A binder for Prp, the ribosomal processing cysteine protease of Bacillota, faces a chemically mixed surface. At this site, helices and strands set greasy side chains beside charges and exposed backbone. Covering the grease is rewarding, but any polar group buried along with it gives up water and needs a new partner.

The target sequence: MIKIKIVRNSEQSMVEFSVTGHANTGPHGQDIVCAGISALTQTAVLGLDRHLGTKIHLDIASGNLKMCLLDNPDPLTDAVLETMLIGLTEIAKINPQSVRISEHRR

The starting binder, a nanobody: EVQLVESGGGVVQPGGSLRLSCAASGFTLDPSFNYWYRQAAGIERELIASIMSSGTTVYVDSVKGRFTISRDNSENTMYLQMNSLRAEDTGLYYCAAKQLAFSSPFGFVSYWGQGTLVTVSS

A model of the two together, with the target as the first chain:
Amino acid sequence: MIKIKIVRNSEQSMVEFSVTGHANTGPHGQDIVCAGISALTQTAVLGLDRHLGTKIHLDIASGNLKMCLLDNPDPLTDAVLETMLIGLTEIAKINPQSVRISEHRR
Amino acid sequence: EVQLVESGGGVVQPGGSLRLSCAASGFTLDPSFNYWYRQAAGIERELIASIMSSGTTVYVDSVKGRFTISRDNSENTMYLQMNSLRAEDTGLYYCAAKQLAFSSPFGFVSYWGQGTLVTVSS
């Protein structure tokens, strides 16, 4: 089970996300789901860091990726992160036994 | 061949300072994500400092105000300036660089140095 945690502030902007765990679809199916999630989450991180220059904290370990905004969110960070979430949500809809998204409030 | 090599470790008195270096070869530190970890005896390796490709730095509370991570892209080297050293800072210090790699789980490849020993003796 891949678990995706979304954290929003009081204004409903995403300020943190994390990805943990492994897909249960076996080696063949696991590669596709993990690859999709990795592409979406890492592209969002690179967009925030390299394109927008947003101050972030990034914690990467085996089977765990966590990104936290260090500055207040703005319309550009919202666009990057909400687009990422749209893609993750579509992957989770097709793979309900392998991917779970949860939302939390600050 | 890809390599990270730490140096600058040694024996120092409490309150002293050390500057650790981490030289990269076979790749460039910018635009990778760069980290310092430490490992005390009997404890798991812990992240203590990070620097993003944007230049943003983050520290754990136990080293804030005492340690400074920096990167010199012209020398392809990152540094950890350690001031006001304490006995609790004794351990092996590792540098790491993490790069995007869509061929691995979660899409990052991690490169690690071999570690440099810091001993703070009272």

Residues are numbered sequentially along each chain, not by an antibody scheme. All structures and outcomes here are computed, and none has been checked by experiment. Each design changes the incumbent, the best nanobody so far, and is compared with it.

Binder Pro31, in CDR1, rests against target Arg50. Where does a design with tyrosine in place of Pro31 stand?

Result: Level with the incumbent in predicted binding, so proline stays. The tyrosine only grazes Arg50, and its ring appears to add little.

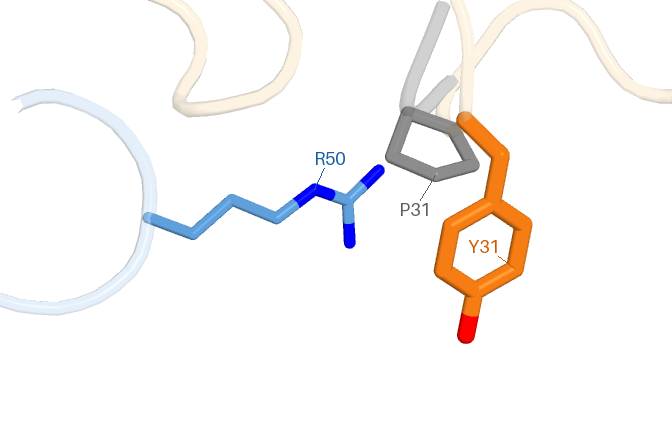
Tyrosine in place of Pro31 near target Arg50, with the old side chain gray, the new one orange and the target's residues blue. Each close-up shows one of several predicted models, with close polar atoms joined by dashes; the description keeps to bonds found in a majority of the models.

Binder Val58, in CDR2, just brushes target Ile56, His57 and Leu70. Would tyrosine in place of Val58 make binding weaker or stronger?

Result: Stronger, by prediction, and this becomes the incumbent. Tyrosine settles against target His57, probably spanning a gap that valine is too short to fill.

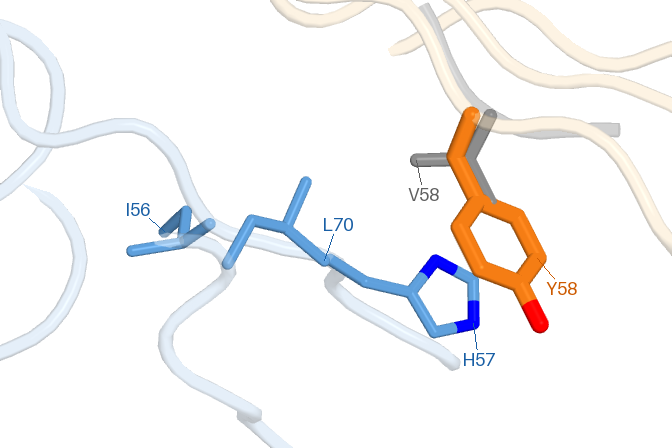
Tyrosine in place of Val58, with target Ile56, His57 and Leu70.

Binder Thr56 touches target Lys55, while binder Lys98, in CDR3, lies against target Ile60 and hydrogen-bonds to its backbone. What's the verdict on tryptophan in place of Thr56 and isoleucine in place of Lys98?

Result: Unfavourable, with much weaker predicted binding. The nanobody cannot be placed reliably, so either the added bulk or the missing amine could be responsible.

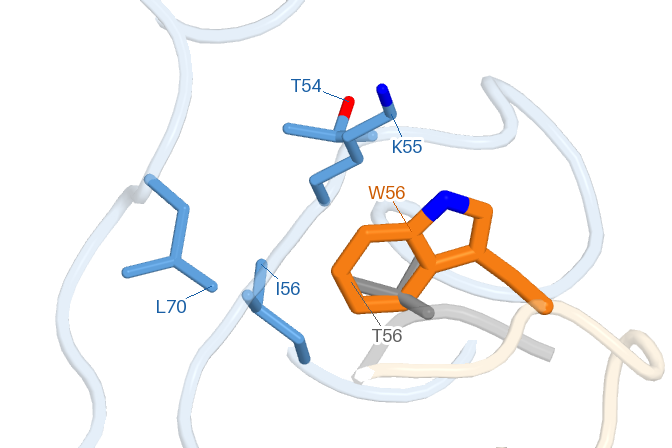
Tryptophan in place of Thr56, with target Thr54, Lys55, Ile56 and Leu70.

Binder Phe108 covers target Ile60, Ala61 and Ser62. Does tyrosine in place of Phe108 give a tighter or looser binder?

Result: Neither; predicted affinity roughly matches the incumbent's, so phenylalanine stays. Tyrosine keeps the packing and hydrogen-bonds to the backbone of target Ala61 and Ser62, perhaps only repaying the cost of shedding water.

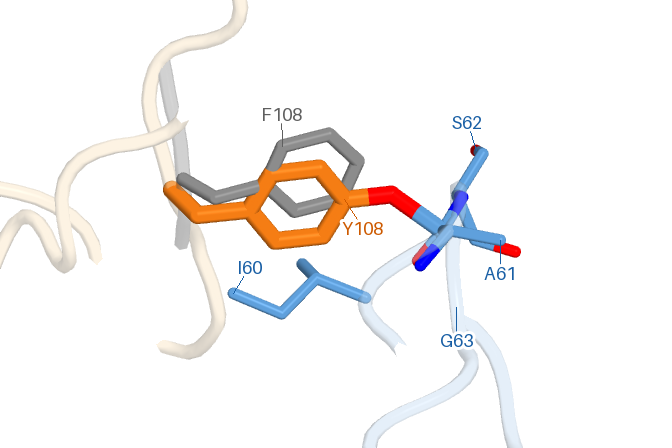
Tyrosine in place of Phe108, with target Ile60, Ala61 and Ser62.

Binder Tyr58 leans on target His57, and binder Leu100 nestles among target Gln42, Val45 and Leu46. Where do glutamate in place of Tyr58 and asparagine in place of Leu100 leave the design?

Result: Far behind in the prediction, with no dependable binding geometry. Both changes trade packing surface for polar groups, a plausible cost that cannot be apportioned between them.

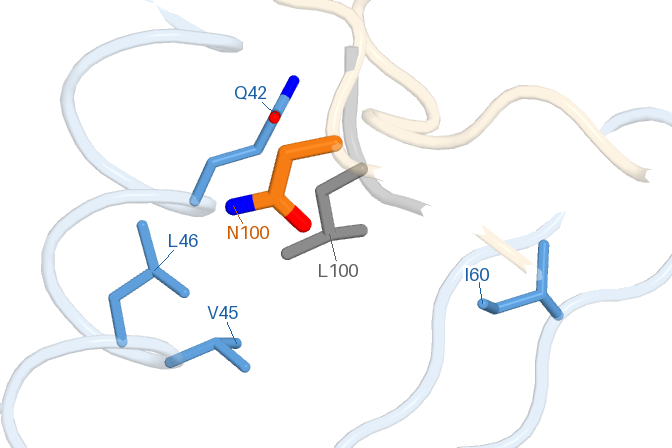
Asparagine in place of Leu100, with target Gln42, Val45, Leu46 and Ile60.

Binder Ser53 hydrogen-bonds to target Asp49, and binder Phe102 contacts target Ala39, Gln42 and Leu46. Would lysine in place of Ser53 and serine in place of Phe102 weaken or strengthen binding?

Result: Weaken it, the prediction says. The modelled complex is too uncertain to show why, though lysine may be unwelcome near positively charged target Arg50.

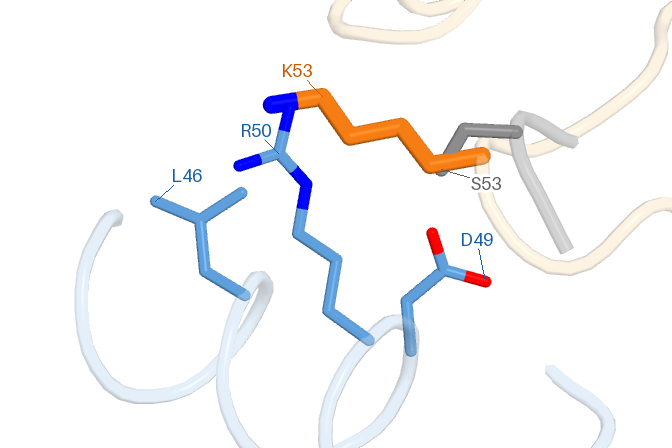
Lysine in place of Ser53, with target Leu46, Asp49 and Arg50.

Binder Ser53 still bonds to target Asp49, while binder Ser104 skims target Ser38. What's the verdict on isoleucine in place of Ser53 and alanine in place of Ser104?

Result: Favourable: predicted binding improves, and both changes carry forward. Ile53 bonds to target Asp49 through its own backbone and presses against target Arg50, while binder Phe33 gains contact with target Val45. Ala104 still only skims Ser38. The added packing may explain the gain, but neither change is tested alone.

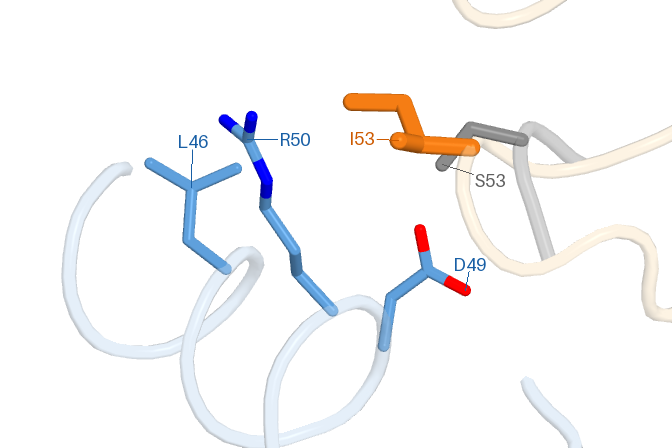
Isoleucine in place of Ser53, with target Leu46, Asp49 and Arg50.

Binder Ser54 hydrogen-bonds to target Asp49 through both backbone and side chain, and binder Lys98 holds target Ile60. Is binding tighter or looser with threonine in place of Ser54 and leucine in place of Lys98?

Result: Much looser, as computed, with no trustworthy placement. Threonine's extra methyl may crowd a snug spot, and leucine cannot donate lysine's hydrogen bond.

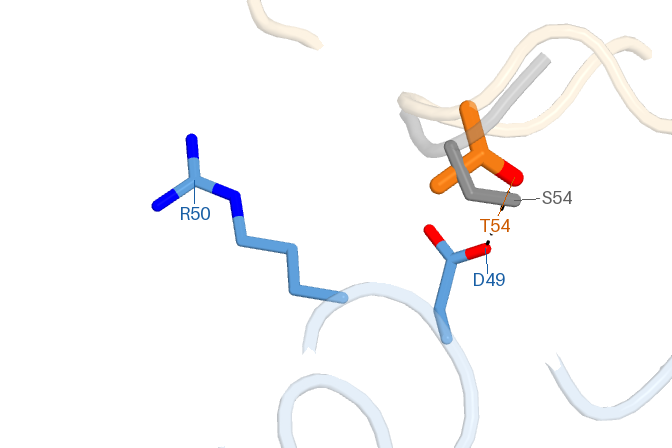
Threonine in place of Ser54, with target Asp49 and Arg50.

Binder Ile53 meets target Asp49 and Arg50. Binder Phe106 sits among target Ile2, Val19, Gly21 and Gly63, its backbone bonded to target Ser38. Where do arginine in place of Ile53 and glutamine in place of Phe106 put the design?

Result: Far behind the incumbent in predicted binding. Arg53 brings a positive charge close to target Arg50, Gln106 trades the ring's contacts for a bond to target Gly63's backbone, and binder Phe33 loses target Val45. Repulsion and lost packing could both contribute.

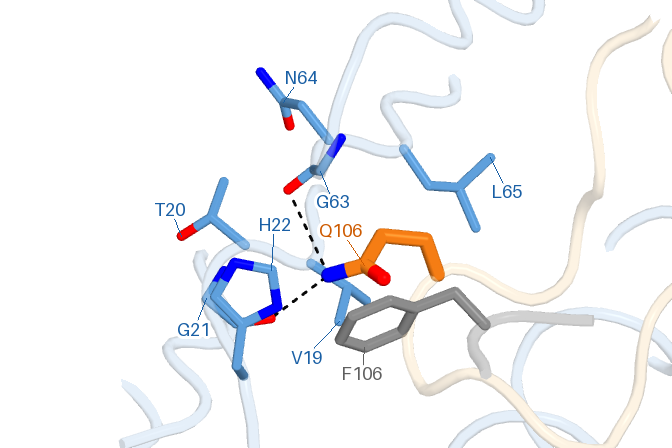
Glutamine in place of Phe106, with target Val19, Gly21 and Gly63.

Binder Ser54 grips target Asp49, and the backbone of binder Gly107 hydrogen-bonds to target Gln42. Would arginine in place of Ser54 and tyrosine in place of Gly107 make binding weaker or stronger?

Result: Much weaker, by prediction. Arg54 reaches target Arg50 and Gly53 but keeps only the backbone bond to Asp49, and Tyr107 finds no lasting partner. Binder Ile53 and Phe108 also lose packing, suggesting that the bulk unsettles both loops.

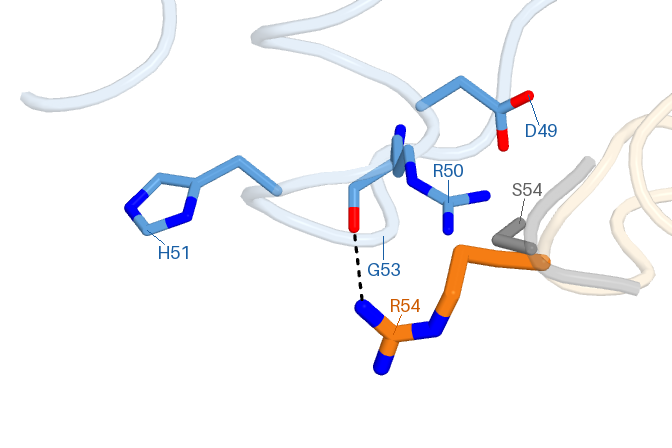
Arginine in place of Ser54, with target Asp49, Arg50 and Gly53.

Binder Tyr35 hydrogen-bonds to target Leu58's backbone, and binder Phe106 occupies the patch around target Val19. What's the verdict on alanine in place of Tyr35 and serine in place of Phe106?

Result: Unfavourable, with far weaker computed binding. Ala35 loses steady contact. Ser106 bonds to target Thr41 and Gly63 and touches target Leu65, and binder Ala101 and Ala104 gain backbone hydrogen bonds. Apparently these cannot make up for the missing rings.

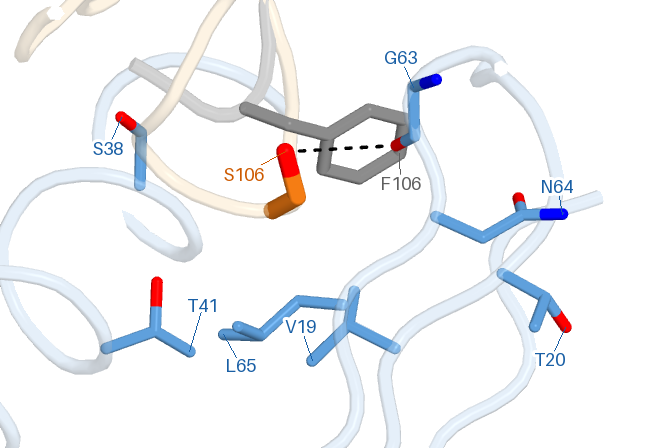
Serine in place of Phe106, with target Val19, Thr41, Gly63 and Leu65.

Binder Ile53 presses on target Arg50, and binder Phe102 on target Ala39 and Gln42. Do leucine in place of Ile53 and leucine in place of Phe102 tighten or loosen binding?

Result: They are predicted to loosen it. Leu53 keeps the backbone bond to target Asp49 but loses Arg50, and Leu102 scarcely reaches Gln42. Both remain nonpolar, so shape probably matters.

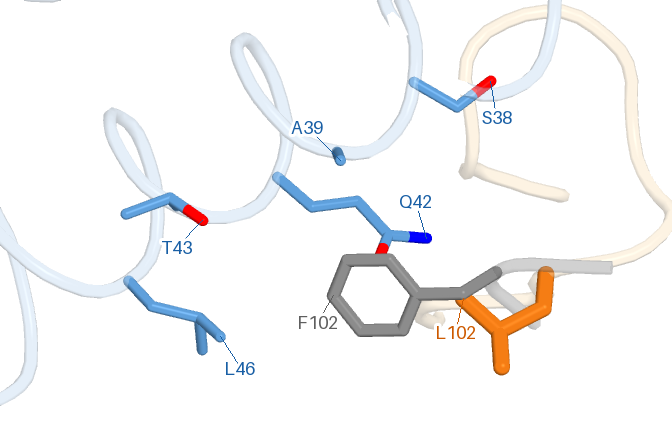
Leucine in place of Phe102, with target Ala39, Gln42 and Leu46.

Binder Met52 lies across target Asp49 and Ile56, and binder Thr56 against target Lys55. Where does a design with histidine in place of Met52 and arginine in place of Thr56 stand?

Result: Far behind in the prediction, and without a reliable structure. Histidine may fit less well than flexible methionine, or arginine may repel target Lys55.

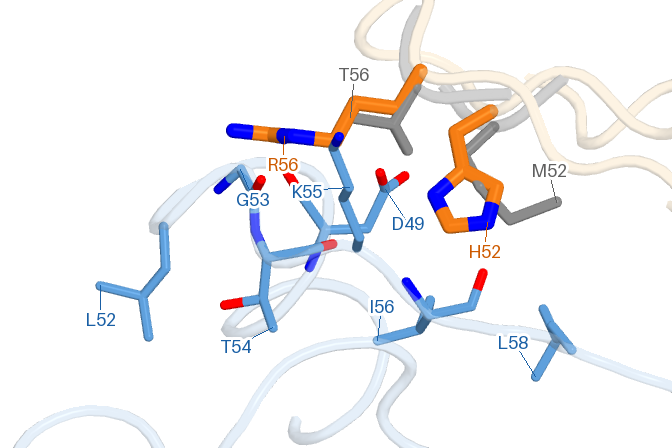
Arginine in place of Thr56 and histidine in place of Met52, laid onto the earlier design's pose, with target Asp49, Lys55 and Ile56.

Binder Phe102 touches target Ala39 and Gln42. Would proline in place of Phe102 make binding weaker or stronger?

Result: Probably neither; the predictions are roughly equal, and phenylalanine stays. Proline makes no consistent target contact, which suggests that this ring's packing is dispensable.

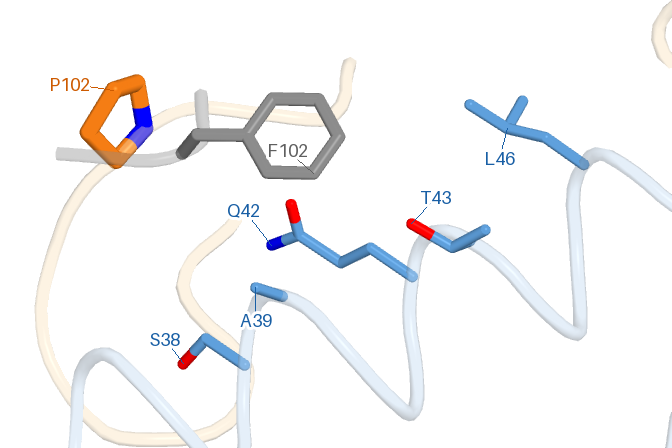
Proline in place of Phe102, with target Ala39, Gln42 and Leu46.

Binder Tyr35 bonds to target Leu58, and binder Phe108 now rests on target Gln42, Ile60 and Leu65. What's the verdict on lysine in place of Tyr35 and leucine in place of Phe108?

Result: Unfavourable, with a large predicted loss and no convincing bound arrangement. Burying lysine's charge near target Leu58 is one possible cause.

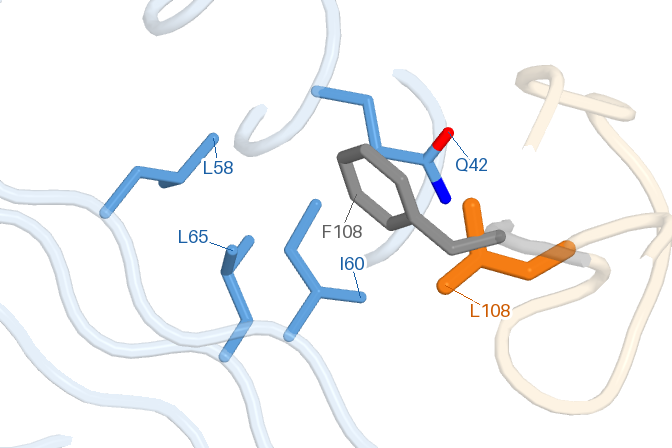
Leucine in place of Phe108, with target Gln42, Leu58, Ile60 and Leu65.

Binder Tyr35 offers its hydroxyl to target Leu58's backbone, while binder Phe102 meets target Ala39 and Gln42. Is binding tighter or looser with phenylalanine in place of Tyr35 and tyrosine in place of Phe102?

Result: Neither; expected affinity is similar, and the incumbent holds. Phe35 packs against target Leu58 and Ile60, while Tyr102 has no stable contact. Binder Phe33 and Tyr37 gain contacts as binder Lys98, Phe106 and Phe108 lose some, apparently an even trade.

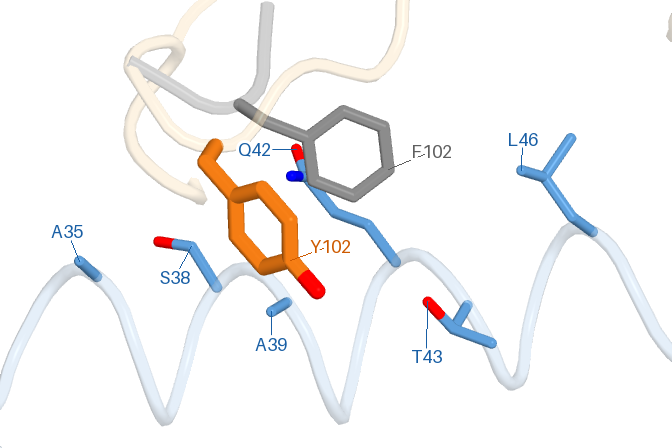
Tyrosine in place of Phe102, with target Ala39, Gln42 and Leu46.

Binder Lys98 bonds to target Ile60's backbone, and binder Phe106 covers target Ile2, Val19, Gly21 and Gly63. Where do isoleucine in place of Lys98 and glutamine in place of Phe106 leave the design?

Result: Far behind in predicted binding. Ile98 touches target Leu58 and Ile60 without the hydrogen bond. Gln106 engages target Gly63 and Leu65 but abandons target Ile2 and Val19. Either loss could account for the drop.

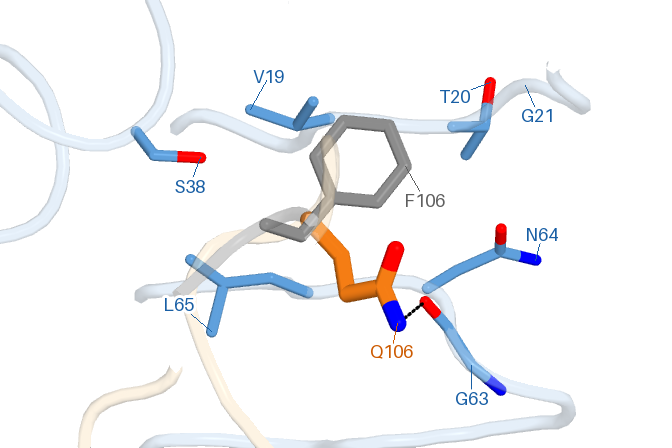
Glutamine in place of Phe106, with target Val19, Gly63 and Leu65.

Binder Phe108 spans target Gln42, Ile60 and Leu65. Would methionine in place of Phe108 weaken or strengthen binding?

Result: Probably neither; computed binding is about equal, and the incumbent remains. Methionine keeps only the Ile60 contact, so a ring seems unnecessary here.

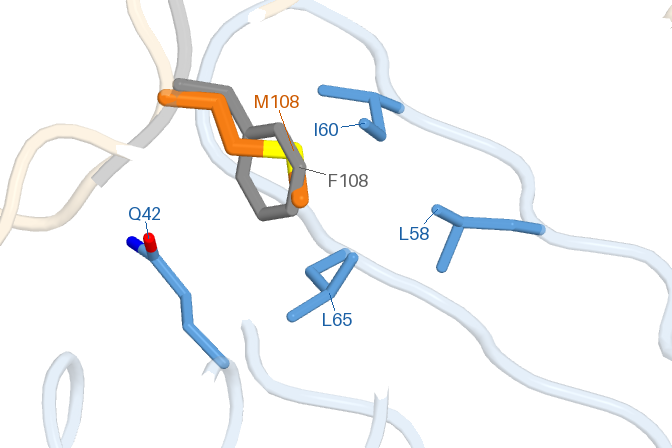
Methionine in place of Phe108, with target Gln42, Ile60 and Leu65.

Binder Phe108 still contacts target Gln42, Ile60 and Leu65, while binder Ser110 has no regular target partner. What's the verdict on glutamine in place of Phe108 and alanine in place of Ser110?

Result: Favourable: predicted binding improves, making this the incumbent. Gln108 keeps the packing on Ile60 and Leu65 and hydrogen-bonds to target Gln42 and target Gly63's backbone. Ala110 meets target Ile60 as binder Lys98 leaves it, and binder Phe33 and Tyr35 gain contacts. Glutamine plausibly suits this partly polar spot, though the changes share the credit.

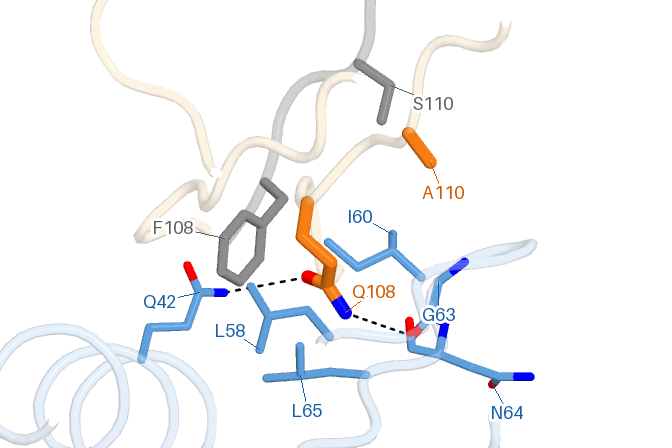
Glutamine in place of Phe108 and alanine in place of Ser110, with target Gln42, Ile60, Gly63 and Leu65.

That design is the best overall. Carrying Ile53, Tyr58, Ala104, Gln108 and Ala110, it has a confidently modelled interface and is predicted to bind far better than the starting nanobody.

Its sequence: EVQLVESGGGVVQPGGSLRLSCAASGFTLDPSFNYWYRQAAGIERELIASIMISGTTYYVDSVKGRFTISRDNSENTMYLQMNSLRAEDTGLYYCAAKQLAFSAPFGQVAYWGQGTLVTVSS

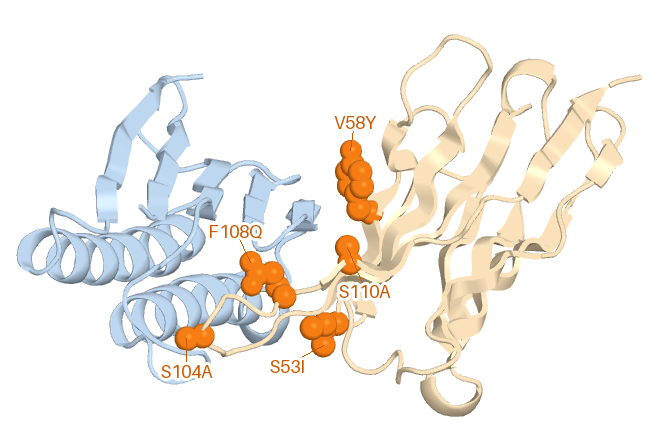
The final complex, with the target pale blue, the binder pale orange and side chains that differ from the start as orange spheres.

So what does Prp want? The predictions favour nonpolar cover for its greasy patches: binder Phe106 on target Ile2 and Val19, and binder Phe33, Met52 and Leu100 across target Val45, Leu46, Ile56 and Leu58. They also favour a ring at binder position 35 and tyrosine at 58, the only gain traced to a single change. Isoleucine at 53 and alanines at 104 and 110 belong to successful pairs.

Around that packing, the favoured designs supply well-placed hydrogen bonds: binder Ser54 to target Asp49, binder Gln108 to target Gln42 and Gly63, and binder Lys98 to the target's strand backbone. Binder positions 31, 102 and 108 allow some variety.

The predictions argue against positive charge at binder positions 53 and 56, near target Arg50 and Lys55, and against extra bulk at binder Ser54 or Gly107, polar replacements for binder Leu100 or Phe106, and nonpolar replacements for binder Lys98. All these warnings come from paired changes, so the blame on any one position remains an inference.